# Nanobody mutations at the YfiT interface

The target is the metal-dependent hydrolase YfiT from Planctomycetota.

Target sequence: MSADQLIERYLAGPALLRQAVAGMTREQLLARPVAGKWSTLELVAHIADFEPVYLDRMKRTIAQHEPTMFSGDPDLFASKLAYHERDLEEELNLIAACRTHMGRILKTLPADAFHRCGIHTENGPMTLEKILTNIANHIPHHLPFVQEKRQALGV

Starting nanobody, numbered sequentially along its chain: QWQLVESGGGLVQAGGSLRLSCTASGFTFRLYNMGWYRQTAGNEREWVALITYDGDTNYADSVKGRFTISRDNAKNTVYLQMNSLKPEDTAVYYCTAGAYIERRYRNQLDWGQGTPVTVSS

Computed backbone of the complex, before any changes:
């Protein structure tokens, strides 16, 4: 996938997520209708929490030589960062703002910038292209899980 | 729906080898990272190996040098070649698919049914 195609996919994600959760009440967002899996609100909070993580990874990889990228812990974040207290609209706005902001930066880059690497503390070197590919796929990855929860709730 | 089907487990003597397979359907396999986890009774699943959509691999320290993850995008299949097996490798092995590489993204992934591996001393 070209850098332009990756950026387009990245920027399209927030609208897809907003549409996927449209019309859900707070009670439906907090419900855990699928055994062993997050609620819809927890899932959106998880997506939102990794937006700043990937902003930092991408910005440092653009600006610095081989910067450190600290590993994340999604289950620990969900347990410790008050996912049951999150506000859906605030989370969706954060996601959209992060991607609009980063997309403006990404569009300025020459093609060779996408070969620059950051160093993930657990997985080693990752190119900017791979970092962007992973976050661009993050919302599409989770959309079926939102649909699964809606189906289980009958909404 | 995403579906993942693990196979290839069994009983093997210590020092032996097994090759696990996981066939995927219901998503565009070539776009996603694939991984293997394992679980012993009474414990949480632990990460074993990752292969990215573009073929980069990473391993847990306990299996590095003995296990090899690979993928065949034409067959929608990920493999785990397990060599020099130890009794400590006894577990149910699960494959998963994901959008990114965080090792601790364990409890919110789709899992297959698992394939049991027993390594006798």

All structures and binding outcomes here are computed predictions, not laboratory measurements.

## CDR3 and its neighbouring loops

The first mutation, E102S, appears to impair predicted binding severely relative to the starting template. In the binder's CDR3, Glu102 forms a salt bridge with target Arg57, hydrogen bonds to target His120 and the Gly72 backbone, and rests against target Phe50 and Pro74. The mutant has no reliable bound model, probably because short, uncharged serine cannot replace these interactions.

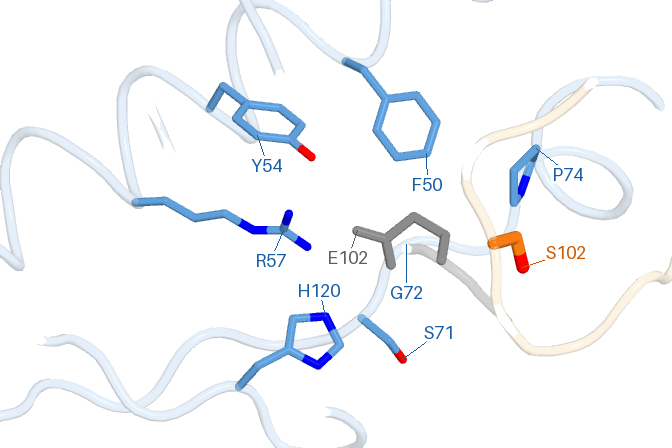
E102S, with the old side chain gray, the new one orange and target residues, including Phe50, Arg57 and His120, blue. Here and below, any dashes link polar atoms that lie close in one sampled model; some don't hold up in repeat predictions, and the text doesn't count them.

Consider Y53N with N58Q. Predicted affinity falls far below the template's. In CDR2, Tyr53 lies against target Lys130 and Thr133, hydrogen bonding to the latter, while binder Asn58 bonds to the backbone of target Asn123. No convincing complex emerges, and either the lost ring or the lengthened amide could be responsible.

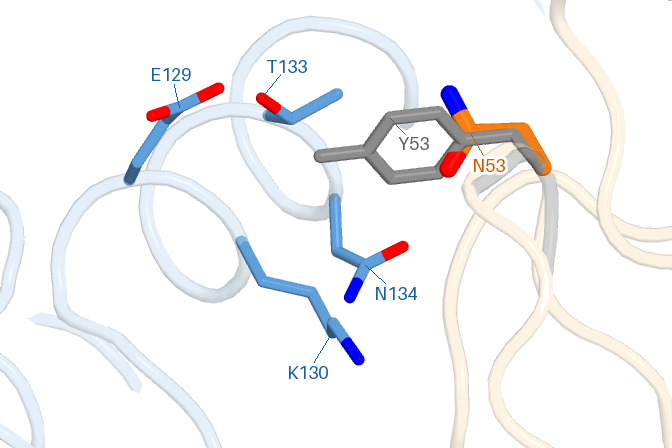
Y53N overlaid on the template's pose, near target Lys130 and Thr133.

The combination of N33L, Y53F and R103K counts as a heavy loser in predicted binding. It removes groups that hydrogen bond to target Asn134 and Thr133, and replaces binder Arg103, which pairs with target Glu122 and bonds to Asn123. The mutant cannot be placed with confidence, so these polar contacts may matter, though their effects are inseparable here.

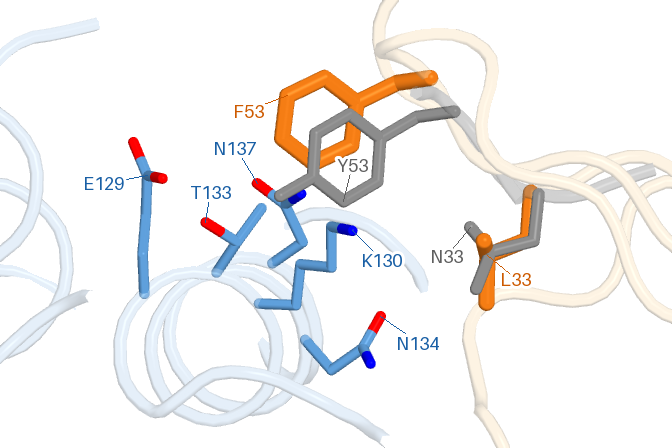
Y53F and N33L near target Lys130, Thr133 and Asn134.

Y100R with R103G probably leaves the binder holding the target far less tightly, as modelled. Binder Tyr100 sits against target His46, Asn134 and His138, where a positive charge may be unwelcome, while glycine at 103 gives up the salt bridge to target Glu122. The mutant's bound arrangement is uncertain.

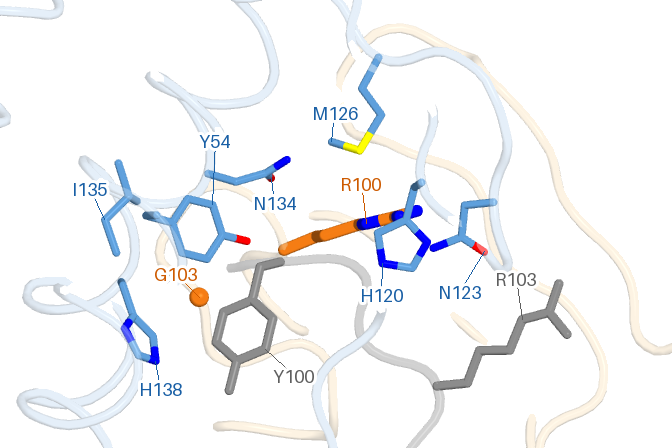
Y100R and R103G overlaid on the template's pose, near target Asn123, Asn134 and His138.

Y105H renders the binder more potent in predicted binding. Like the tyrosine it replaces in CDR3, His105 contacts target Trp38, His46 and Pro74, but it hydrogen bonds to target His46 instead of His142. Binder Arg106 also gains contact with target Asp75. The smaller polar ring may fit this histidine-rich patch more easily, and this mutant becomes the template.

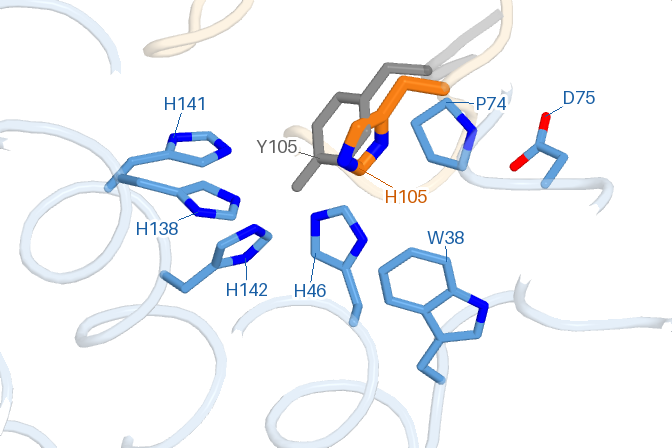
Y105H among target Trp38, His46, Pro74 and His142.

Together, L31F, E102R and R103H appear to impair predicted binding greatly. Leu31 in CDR1 bonds to target Asn137 through its backbone, which phenylalanine could also do. Likelier causes are the charge reversal facing target Arg57 and the loss of arginine opposite target Glu122, but there is no dependable model of the complex to confirm either.

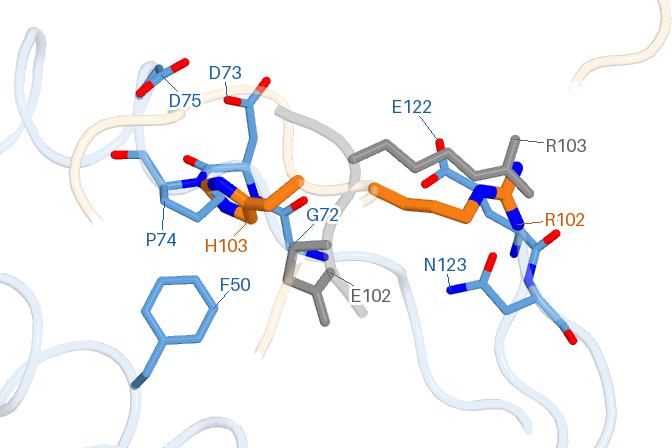
E102R and R103H overlaid on the template's pose, near target Phe50, Pro74 and Glu122.

## The ends of CDR3 and the flanking contacts

Consider Y32F, Y100G and L109E together. Predicted affinity rises, and all three pass into the template. Whereas Leu109 only grazes the target, Glu109 forms a salt bridge with target Lys149, makes a backbone hydrogen bond to Lys37 and lies against Leu43 and Phe145, despite the target's nearby Glu148. Binder Phe32 keeps the contacts with target Asn137 and His141.

Gly100 gives up the tyrosine's contacts with the target's histidines, and binder Arg103 and Asp110 lose their salt bridges. The new anchor at 109 plausibly outweighs these losses, although no mutation is tested alone.

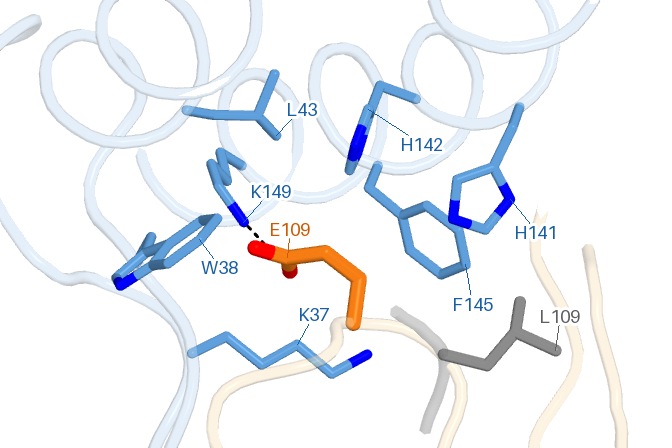
L109E near target Lys37, Leu43, Phe145 and Lys149.

D54G with E102Q ranks as a loser for predicted binding, by a wide margin. Each mutation removes a salt bridge, to target Lys130 and Arg57 respectively, and no trustworthy complex results. Glutamine keeps glutamate's shape, which points toward charge as the problem, although glycine may also loosen CDR2.

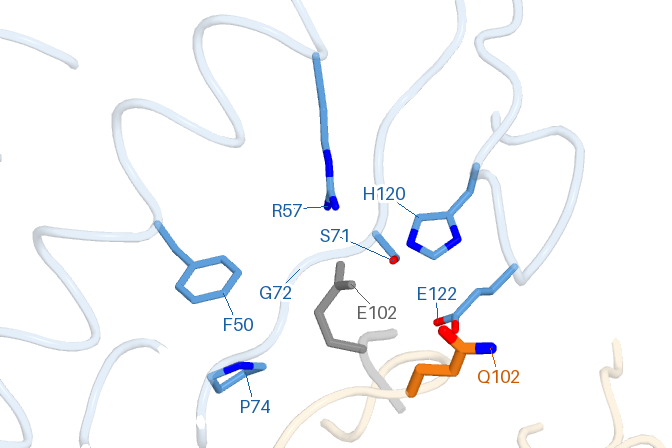
E102Q overlaid on the template's pose, near target Phe50, Arg57 and His120.

N107L with E109L is expected to leave the binder attached much less tightly. Residue 107 moves from target Trp38 to His141 and Phe145, while binder Leu109 retains only Phe145 and cannot pair with target Lys149. CDR1 also loses contacts with target Asn137, suggesting a disturbance that spreads beyond CDR3.

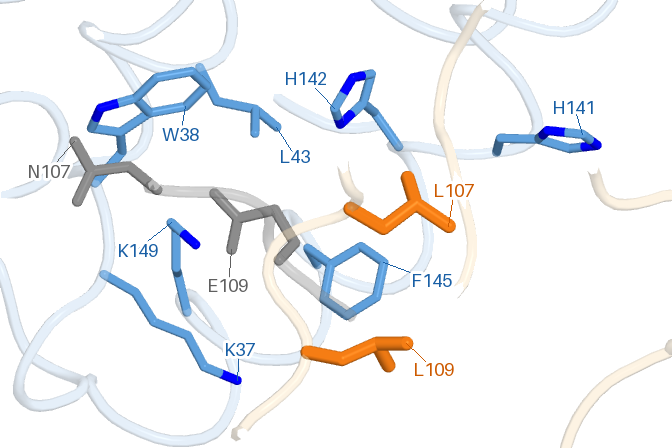
E109L and N107L near target Trp38, His141, Phe145 and Lys149.

F32Y with R103Y renders the binder far less potent in predicted binding. Binder Tyr103 keeps hydrogen bonds to target Glu122 and Asn123 but leans on Asn123 instead of Glu122, and binder Tyr32 loses target Asn137. Elsewhere, binder Asn58 lets go of target Asn123, perhaps because the bulky ring at 103 rearranges this corner.

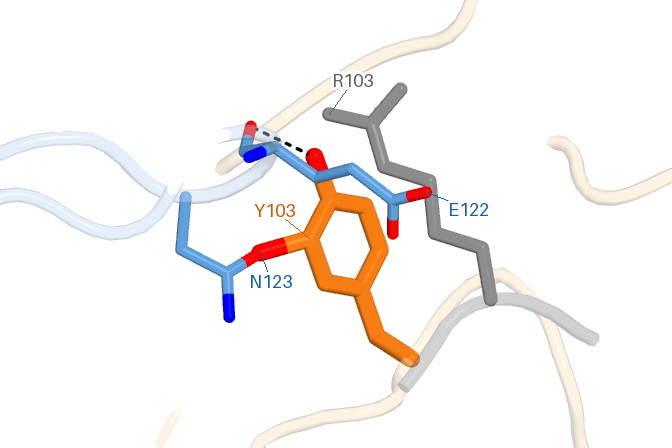
R103Y beside target Glu122 and Asn123.

## Single positions across the three loops

L31Y appears to impair predicted binding. The backbone hydrogen bond from this CDR1 position to target Asn137 persists, and the new ring reaches target Met1. These contacts do not explain the decline.

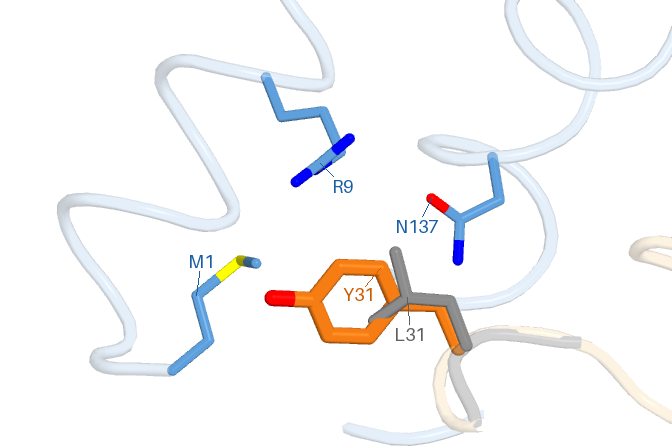
L31Y near target Met1, Arg9 and Asn137.

Consider D54T. Relative to the template, computed affinity drops sharply. Threonine is similar in size to aspartate but cannot form its salt bridge with target Lys130. The mutant finds no well-defined placement, suggesting that binder Asp56, which pairs with the same lysine, is insufficient alone.

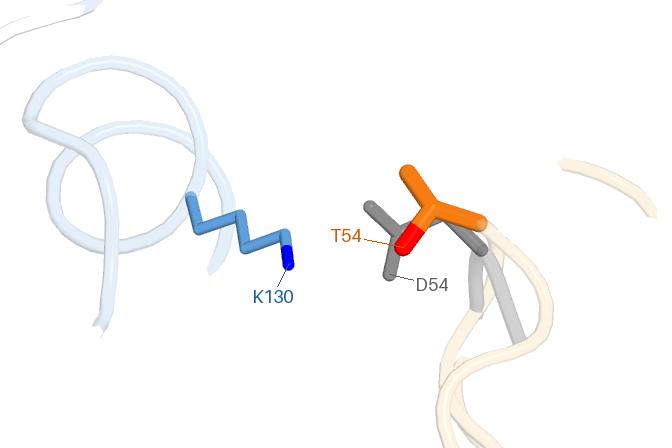
D54T beside target Lys130.

D54Y counts as a heavy loser in predicted binding. A large ring could in principle lie along target Lys130, yet the model settles on no reliable complex. Glycine, threonine and tyrosine differ widely in shape, so their missing negative charge is the simplest shared explanation.

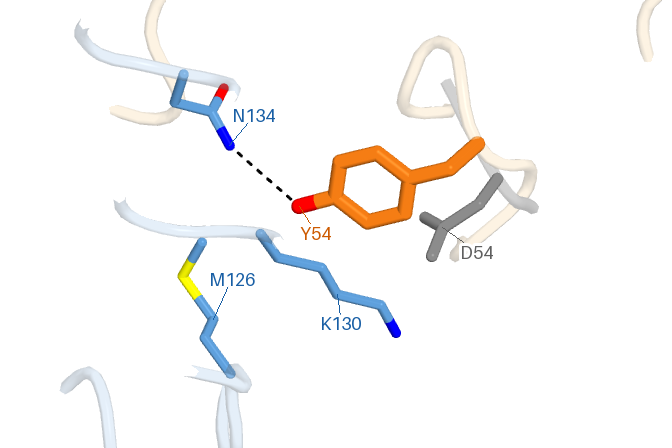
D54Y near target Met126, Lys130 and Asn134.

D110Y probably leaves the binder far less tightly bound, according to the prediction. Both side chains contact target Phe145 from the end of CDR3. However, binder Trp2 in the framework loses target His141 and Pro144, and binder Asn58 loses its bond to target Asn123, so the larger residue may tilt the whole nanobody.

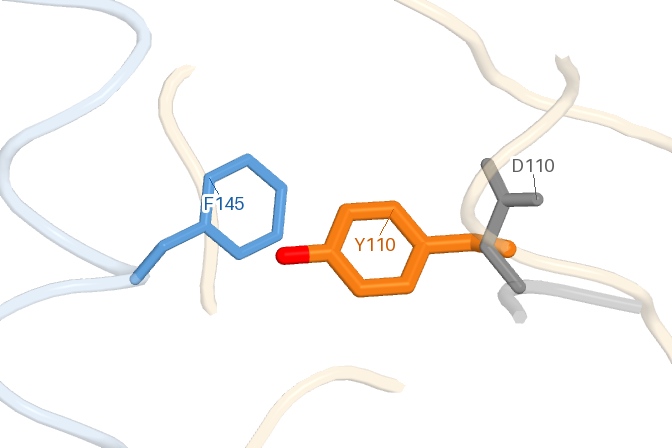
D110Y beside target Phe145, with the template overlaid on the mutant's pose.

## Around target Met126 and His141

Combining I101D, H105I and E109Y renders the binder much less potent in modelled binding. Binder Ile101 normally rests on target His120 and Met126; aspartate leaves His120 and engages target Tyr54 and Arg57. Binder Ile105 makes no lasting contact, and Tyr109 merely brushes target Lys37. The new polar bonds apparently cannot repay these losses.

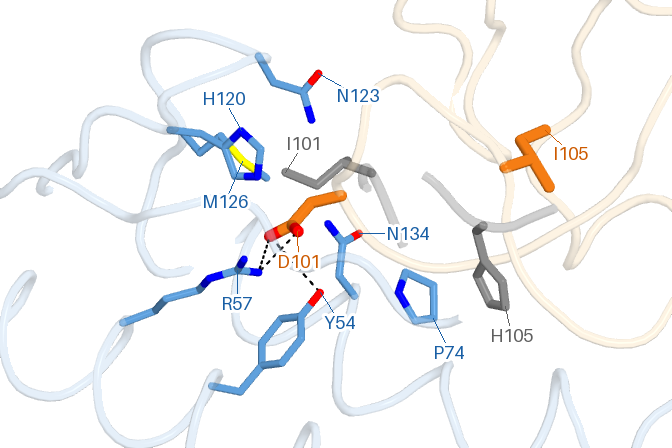
I101D and H105I near target Tyr54, Arg57, Pro74 and Met126.

F32Y with T52L appears to improve predicted binding, and both enter the template. Binder Tyr32 contacts target Asn137 and His141 as phenylalanine does. In CDR2, Leu52 adds a glancing contact with target Met126, while binder Glu109 no longer sits close to the like-charged target Glu148. These small differences do not clearly explain the gain, but tolerance of Tyr32 here implicates R103Y in the earlier pairing.

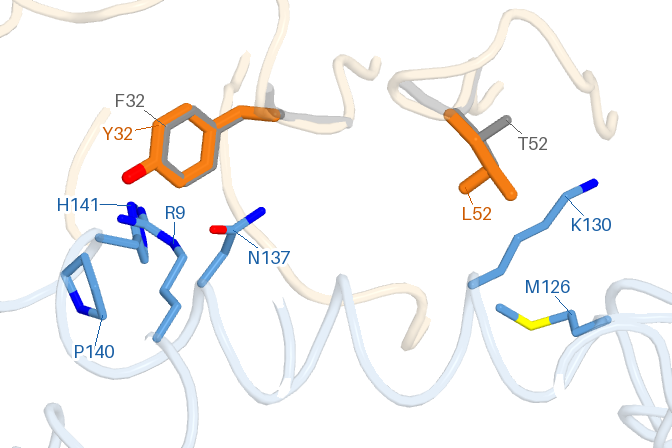
F32Y and T52L near target Met126, Lys130, Asn137 and His141.

Consider Y32L, I101D and E109D together. Predicted affinity is greatly lowered. Binder Leu32 only skims target His141, and Asp109 loses the salt bridge to target Lys149, presumably for lack of reach. Binder Asp101 again pairs with target Arg57, possibly competing with binder Glu102, while His105 and Asn107 in the same loop leave target Trp38.

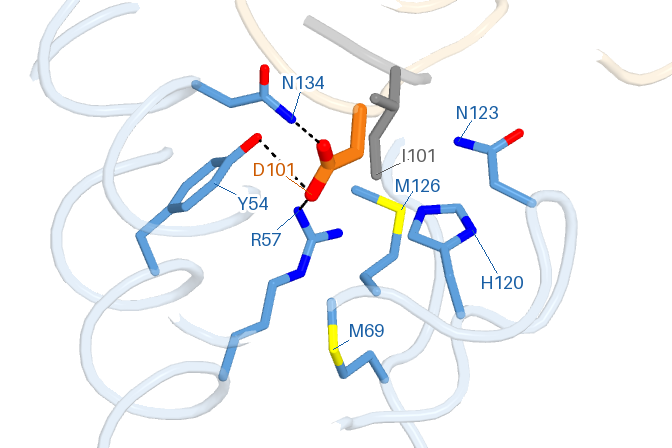
I101D near target Tyr54, Arg57, Asn123 and Asn134.

## The complete interface

The best design is the template produced by F32Y with T52L. It differs from the start by T52L, Y100G, Y105H and L109E, and is predicted to bind far better, through a confidently modelled interface.

Final sequence: QWQLVESGGGLVQAGGSLRLSCTASGFTFRLYNMGWYRQTAGNEREWVALILYDGDTNYADSVKGRFTISRDNAKNTVYLQMNSLKPEDTAVYYCTAGAGIERRHRNQEDWGQGTPVTVSS

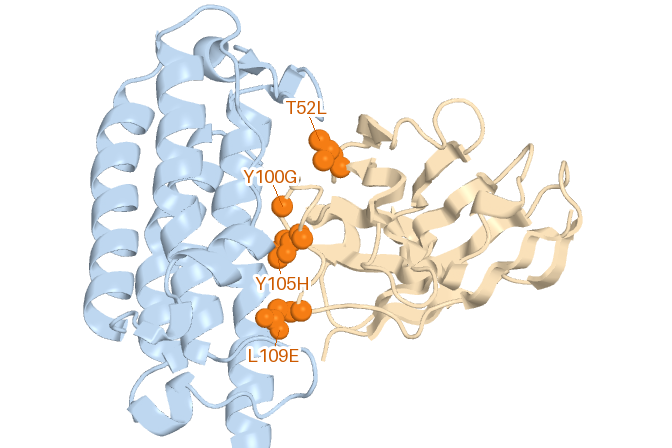
The final complex, with the target pale blue, the binder pale orange and side chains that differ from the start as orange spheres.

The predictions favor acidic binder residues opposite the target's basic ones: Asp54 against Lys130, Glu102 against Arg57, and Glu109 against Lys149. Single mutations support the first two, while evidence for the third comes only from combinations. They also favor histidine over tyrosine at binder position 105, beside target Trp38 and Pro74.

With less certainty, they favor keeping the binder's aromatic residues at 32 and 53, hydrophobic Ile101, and the hydrogen bonding of Asn33, Asn58 and Arg103. The best design accommodates leucine at 52 and glycine at 100. Changes to avoid are removing the acidic anchors, shortening Glu109, adding an acid at 101, and placing tyrosine at 31, 103 or 110.